The target, immunity protein 26 from Paracoccaceae, presents a surface of two characters. Much of it is greasy, built from proline and aromatic residues on loops, with a helix running alongside. At one edge it turns polar, with a histidine, a threonine and an acidic residue close together. A binder has to cover the greasy part with side chains of suitable size and still offer the polar edge partners of the right charge and hydrogen-bonding ability. The binder here was a nanobody, a single antibody domain that reaches its target mainly through three loops, CDR1, CDR2 and CDR3. Every structure and every binding effect described below was inferred by computation; none was observed in an experiment.

Target sequence: MQPPQLADIFLIPLMDGDFAVGQVVNAKDTPEGTVLCILTLLKSAPDWPPSPIHYSEAIALVLTQTASLTDGTWQTVGFEAVPALERVFDLEKAVASNFENLTVHDPAILEAFVNACHGLYPWDGFPDSQFFTKLLIHPDRIPSTAKMKSQFPS

Starting nanobody sequence: QVQLQESGGGLVQAGGSLRLSCAASGTIGKILAYGWYRQAPGKERELVASIFSDGIINYADSVKGRFTISRDNAKNTVYLQMNSLKPEDTAVYYCAVYIFDGDRRRGFSPYWGQGTQVTVSS

Predicted starting complex, target first:
Amino acid sequence: MQPPQLADIFLIPLMDGDFAVGQVVNAKDTPEGTVLCILTLLKSAPDWPPSPIHYSEAIALVLTQTASLTDGTWQTVGFEAVPALERVFDLEKAVASNFENLTVHDPAILEAFVNACHGLYPWDGFPDSQFFTKLLIHPDRIPSTAKMKSQFPS
Amino acid sequence: QVQLQESGGGLVQAGGSLRLSCAASGTIGKILAYGWYRQAPGKERELVASIFSDGIINYADSVKGRFTISRDNAKNTVYLQMNSLKPEDTAVYYCAVYIFDGDRRRGFSPYWGQGTQVTVSS
Repeated sequence: MQPPQLADIFLIPLMDGDFAVGQVVNAKDTPEGTVLCILTLLKSAPDWPPSPIHYSEAIALVLTQTASLTDGTWQTVGFEAVPALERVFDLEKAVASNFENLTVHDPAILEAFVNACHGLYPWDGFPDSQFFTKLLIHPDRIPSTAKMKSQFPS
Repeated sequence: QVQLQESGGGLVQAGGSLRLSCAASGTIGKILAYGWYRQAPGKERELVASIFSDGIINYADSVKGRFTISRDNAKNTVYLQMNSLKPEDTAVYYCAVYIFDGDRRRGFSPYWGQGTQVTVSS
């Protein structure tokens, strides 16, 4: 088992057989057993190397447990330069507070989130219908591919 | 197949307390959230409280400070501690379990319990 490392690019399985792309953007400063990641709307096959992820491709910046990265559920496929994130996240302040103001998200919730971004899971299907919207860097920019519960077979 | 068993309802005087339980069993995928809902006669079902696998908790405004949701992950069980009960809390209470199930699209709808009656007398 390899611990997740800064700049690792990883793939989250989607229900349609494709994969969503994310990247570890901090591992050394986060609480034990957690990493800070960006998640994107990019889809990829496992063949690598992908290009560096541009900041504008990130849709969420999340703190999560390492379990899915360490057990291979989220497959690491390489590494690339980490985009500059200071416009959306004050890393220095987060480190100083030991990330106490950020929720540590369960990887399974993030897996459901990226599926919802691609219209494979209902965007408003949780008890809080704004749950996934609140994970977005820009909550006013719900992915155009997202589908509401009413758009799924009952 | 997921089965839900609610318990803990009943009749109680205003100002009293009840503790509801809901145990999930069967072929359980990854539980993402639990919800407690209630429905009074002639009213729409409303969310009372929810707890997510990442620890986020939400309450309806009408129950904040009086009700507490909690869970026991080892038993796949969610609880609702209801204190300072009011006649307005009278309803059938339902648990809902939200599962991410990559095998079936049934993960788009929660699994529902059959409901347990809570009656708060003046």

Residues are numbered sequentially along each chain, not by an antibody scheme. In the starting model, the binder's K30 (CDR1) formed a salt bridge with target D106, and S53 (CDR2) hydrogen-bonded to the same residue. L32 (CDR1) lay against target A108, I109 and F126. The starting nanobody served as the first working design.

The first trial made the mutation Y98I. Y98, in CDR3, rested on target F126 and P127. The change was predicted to be tolerated, with no clear gain or loss, and the working design stayed as it was. I98 touched the same two residues, which suggests that a greasy side chain without a ring can also cover this patch.

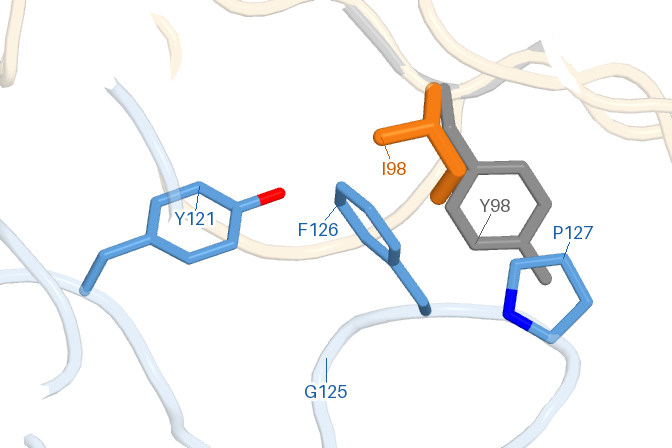
Close-up of Y98I, with the old side chain in gray, the new one in orange and target residues Y121, G125, F126 and P127 in blue. The close-ups each come from a single predicted structure, whose polar contacts are dashed; only those that persist from model to model count as bonds in the text.

The second trial tested Y98F on the same design, keeping the aromatic ring but removing the hydroxyl that Y98 had held near F126 and P127. The predicted effect was neutral, and the mutation was not carried forward. F98 kept both contacts. The tyrosine hydroxyl had shown no hydrogen bond to the target, which probably explains why its loss cost little.

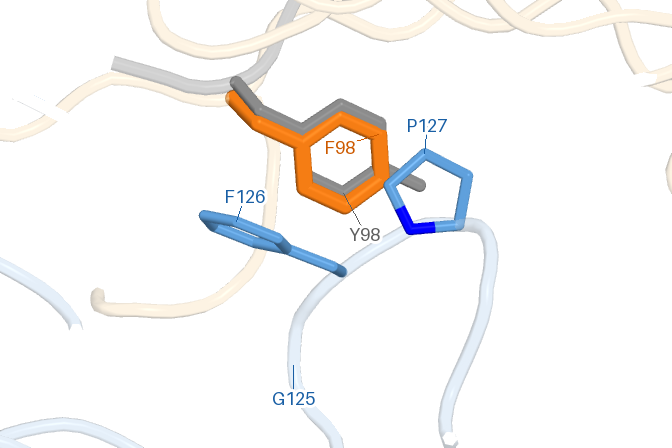
Close-up of Y98F beside target residues G125, F126 and P127.

The third trial placed a small polar residue at the same position, Y98S, again replacing a ring that lay on F126 and P127. This too was predicted to be tolerated, and the working design was retained. S98 kept F126 but lost P127, while its side chain hydrogen-bonded to the backbone of G125. Elsewhere, the backbone of I99 and residue S109 gained hydrogen bonds to target Y121, and F52 lost I109. The new polar contacts may have offset the lost greasy ones.

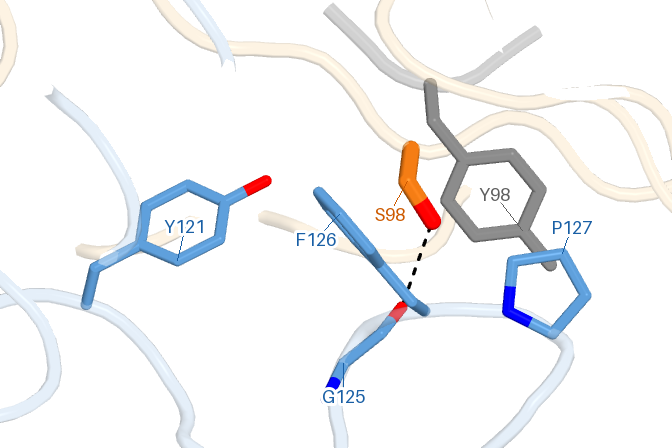
Close-up of Y98S beside target residues Y121, G125, F126 and P127.

The fourth trial turned to CDR2 with I56L. I56 touched target T103 and F131. Predicted binding was essentially unchanged, so I56 remained. L56 met the same two residues, as might be expected from two greasy side chains of equal size.

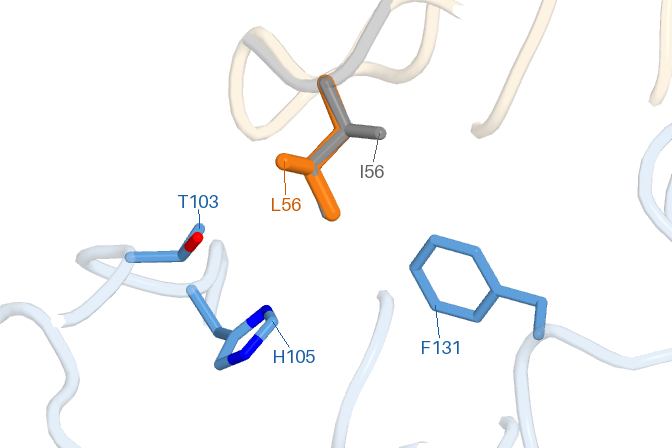
Close-up of I56L beside target residues T103, H105 and F131.

The fifth trial joined two mutations, D54Y/F108G. In CDR2, D54 hydrogen-bonded to target H105 and also touched T103 and I109; in CDR3, F108 sat against P122 and F152. The pair was predicted to be severely damaging and was dropped. The model could not place the variant reliably, so its contacts cannot be read. Losing an acidic partner for H105 and a whole aromatic side chain could each have contributed, but this trial does not separate them.

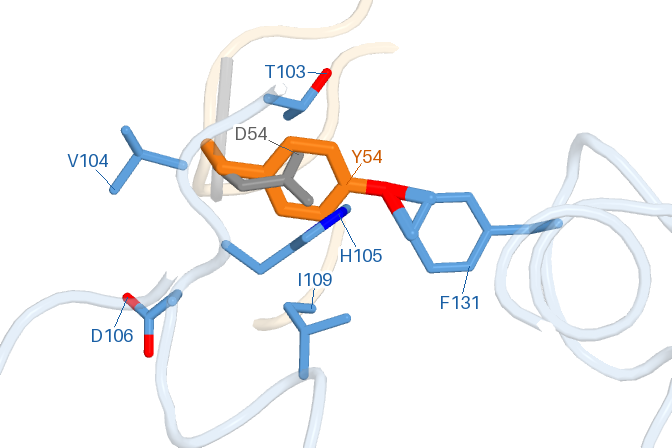
Close-up of D54Y beside target residues T103, V104, H105, D106, I109 and F131.

The sixth trial combined two CDR3 mutations, Y98W/R104P. Y98 still covered F126 and P127, whereas R104 had no steady contact with the target. Together they were predicted to strengthen binding, and both entered the working design. W98 kept its two greasy partners and added a side-chain hydrogen bond to the backbone of G125; P104 only grazed M15. The larger ring, able to be both greasy and polar, is a likely source of the gain, but the share due to P104 remains unknown.

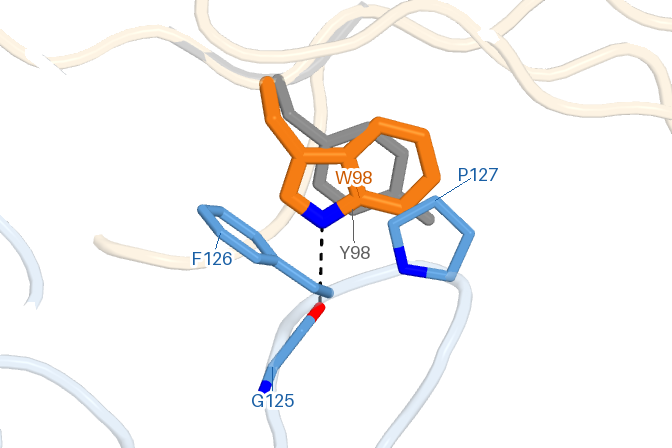
Close-up of Y98W beside target residues G125, F126 and P127.

The seventh trial made G107P, also in CDR3. G107 had begun with a backbone hydrogen bond to target Y121, but in the current working design it held no steady contact. The mutation was predicted to be advantageous and was carried forward. P107 did not touch the target steadily either, so the contacts do not explain the improvement. Proline is stiffer than glycine, and a steadier loop is one possible reason.

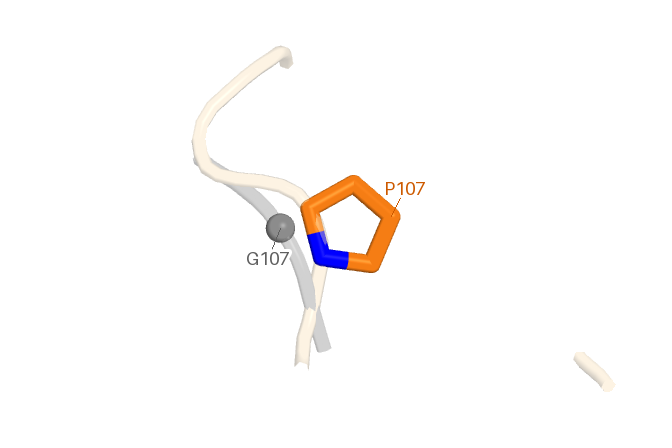
Close-up of G107P, with no target residue close enough to be drawn.

The eighth trial tested D101T, which removes a negative charge from CDR3. D101 had no steady contact with the target. The predicted effect was negative, and D101 was kept. T101 made no steady contact either; the only recorded difference was that D54 now also touched D106. These contacts do not account for the loss.

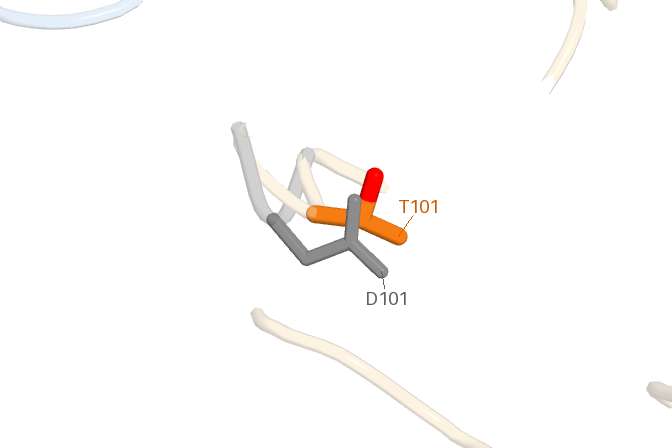
Close-up of D101T, with no target residue close enough to be drawn.

In the ninth trial, P110S replaced a CDR3 proline that did not steadily touch the target. The mutation was predicted to weaken binding, and P110 stayed. S110 was equally remote, but its neighbor F108 shifted, giving up M15 and F152 and meeting G125 and K149 instead. Exchanging two greasy partners for a glycine and a charged lysine probably suited the phenylalanine less well.

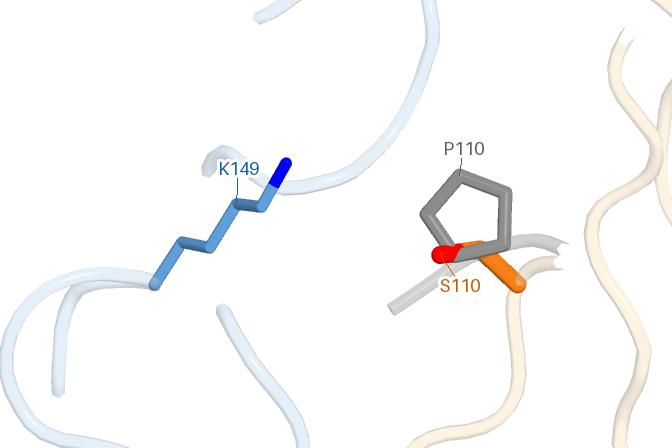
Close-up of P110S, with target residue K149.

The tenth trial put a very large residue into CDR1 with A33W. The small A33 rested against target P127, a residue also touched by L47, S50 and F52. The mutation was predicted to be highly damaging, and A33 was retained. W33 still reached P127, but L47, S50 and F52 all lost it. The likely reason is size: the bulky ring appears to have displaced the neighbors that shared this proline.

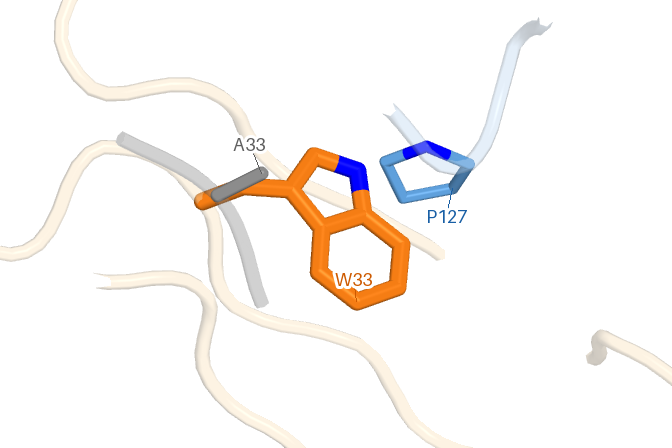
Close-up of A33W beside target residue P127.

The eleventh trial paired D54F with F100N. D54 supplied the hydrogen bond to H105 and touched T103, while F100, in CDR3, lay among M15, E111, A112 and Y121. Predicted binding fell sharply, and neither mutation was kept. No reliable placement emerged for the variant. The pair removed a charge facing the polar edge and put a polar side chain where an aromatic one had been, but the harm cannot be assigned to either change alone.

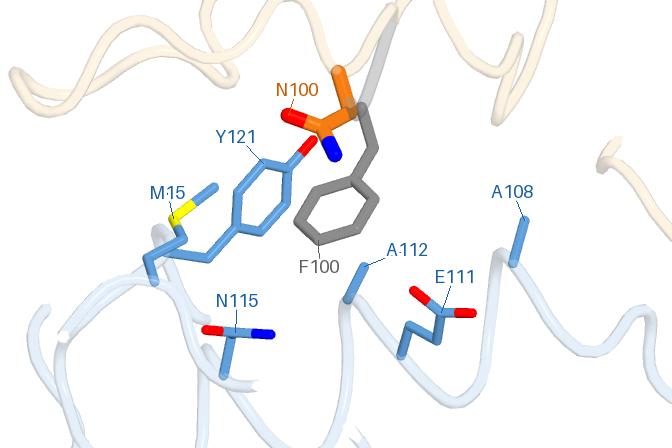
Close-up of F100N, laid onto the earlier design's pose, with target residues M15, A108, E111, A112, N115 and Y121.

The twelfth trial kept D54F but paired it with F100V, so the same D54 and F100 contacts were at stake, this time with a greasy replacement at position 100. This pair was also predicted to be strongly damaging, and the working design was left alone. Again the variant could not be placed with confidence. Keeping position 100 greasy did not rescue the pair; valine is much smaller than phenylalanine, but D54F was present as well, so the cause stays open.

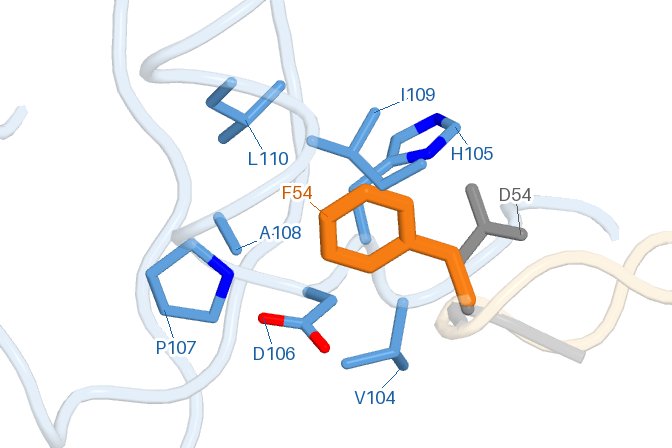
Close-up of D54F, laid onto the earlier design's pose, with target residues V104, H105, D106, P107, A108, I109 and L110.

The thirteenth trial added a hydroxyl at position 108 with F108Y. F108 touched M15, Y121, P122 and F152. The mutation was predicted to be tolerated, no better and no worse, and F108 remained. Y108 held M15, P122 and F152, exchanging Y121 for P153. The retained aromatic ring probably explains why so little changed.

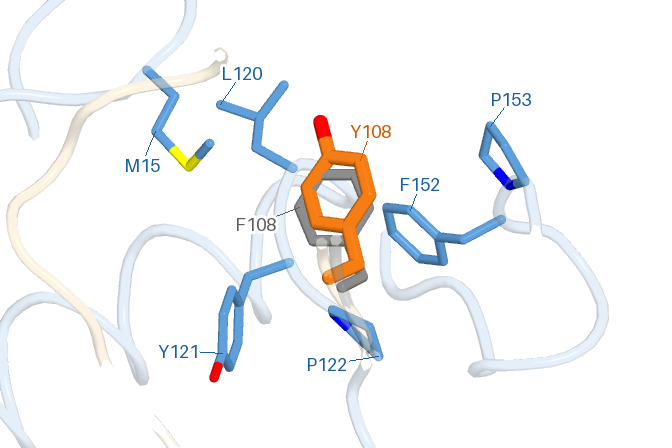
Close-up of F108Y beside target residues M15, L120, Y121, P122, F152 and P153.

The fourteenth trial made the same kind of exchange in CDR2, F52Y. F52 lay on F126, P127 and F131. Here the mutation was predicted to strengthen binding, and Y52 joined the working design. It preserved all three contacts and gained a side-chain hydrogen bond to the backbone of D128. That added polar contact, made without giving up the ring, is the likely reason.

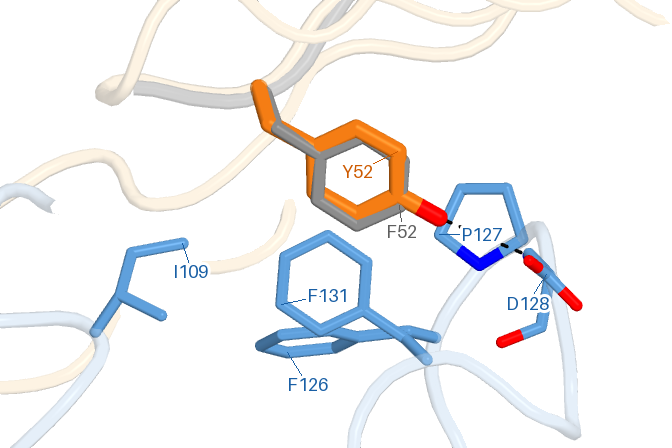
Close-up of F52Y beside target residues I109, F126, P127, D128 and F131.

The fifteenth trial returned to position 104 with P104Y. P104 made only a marginal contact with M15. The mutation was predicted to be damaging, and P104 stayed in place. Y104 met M15 just as lightly, so the contacts offer no explanation.

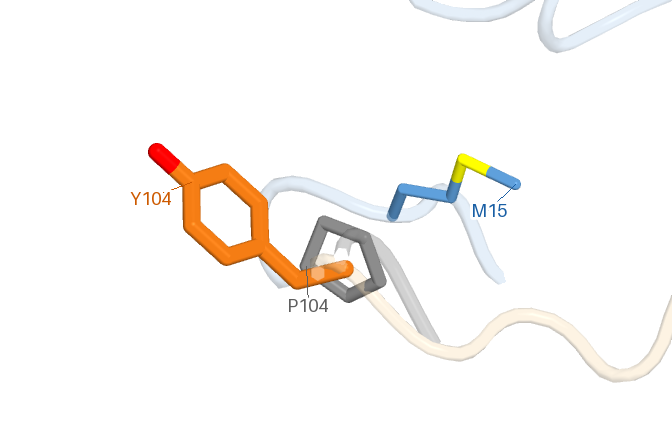
Close-up of P104Y beside target residue M15.

The sixteenth trial tested D54Y by itself. D54 now touched T103, H105, D106 and I109 and kept its hydrogen bond to H105. The mutation was predicted to weaken binding greatly, and D54 was retained. Y54 still touched T103, H105 and I109 and added F131, but the hydrogen bond to H105 and the contact with D106 were gone. An extra greasy contact apparently could not replace a small acidic partner for the histidine.

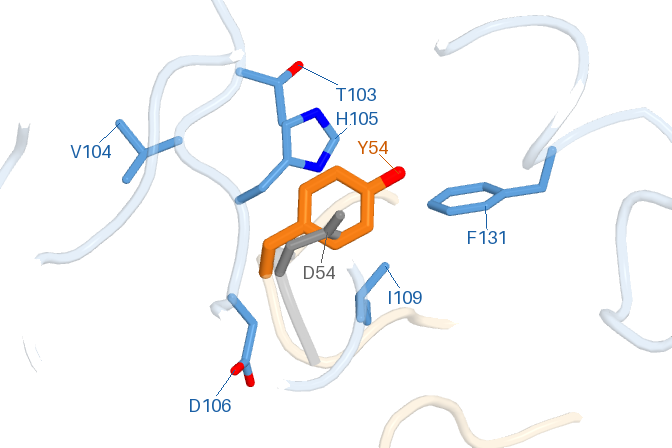
Close-up of D54Y beside target residues T103, V104, H105, D106, I109 and F131.

The seventeenth trial made P104L, replacing the proline that grazed M15. The predicted effect was negative, and P104 was kept. L104 actually made a fuller contact with M15, so more greasy contact at this point did not improve the predicted binding. Proline's stiffness may matter more here than its reach.

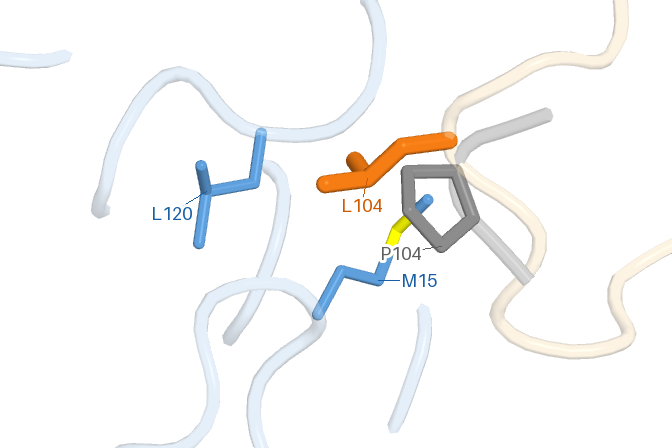
Close-up of P104L beside target residues M15 and L120.

The best design overall was therefore the starting nanobody carrying F52Y/Y98W/R104P/G107P, predicted to bind far more strongly than the start.

Final nanobody sequence: QVQLQESGGGLVQAGGSLRLSCAASGTIGKILAYGWYRQAPGKERELVASIYSDGIINYADSVKGRFTISRDNAKNTVYLQMNSLKPEDTAVYYCAVWIFDGDPRRPFSPYWGQGTQVTVSS

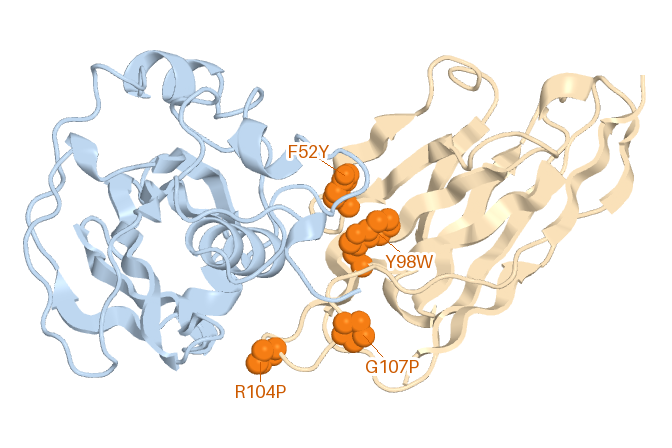
The whole final complex, with the target in pale blue, the binder in pale orange and the side chains that differ from the start shown as orange spheres.

For this target, the predictions favor a binder that treats the two parts of the surface differently. At the polar edge, they favor a small acidic residue at position 54 to hydrogen-bond with H105; tyrosine there was predicted to be costly by itself, and phenylalanine fared badly in both pairs that contained it. K30 and S53 complement the acidic D106 in the final model, though neither was varied. Over F126 and P127, position 98 accepted several side chains, and tryptophan accompanied a predicted gain, though only together with R104P. Position 52 favored an aromatic ring with a hydroxyl that can reach the backbone of D128, and position 33 should stay small so that its neighbors can share P127. Position 56 accepted either isoleucine or leucine against T103 and F131. Near M15 and P122, position 108 worked with phenylalanine or tyrosine, whereas F100, beside M15 and Y121, is best kept, with the caution that it was changed only alongside D54. Away from close contact, the predictions favored proline at 104, 107 and 110 and aspartate at 101, for reasons the contacts leave largely unexplained. What to avoid is bulk at position 33, loss of the acidic group at 54, and the assumption that more contact always improves predicted binding.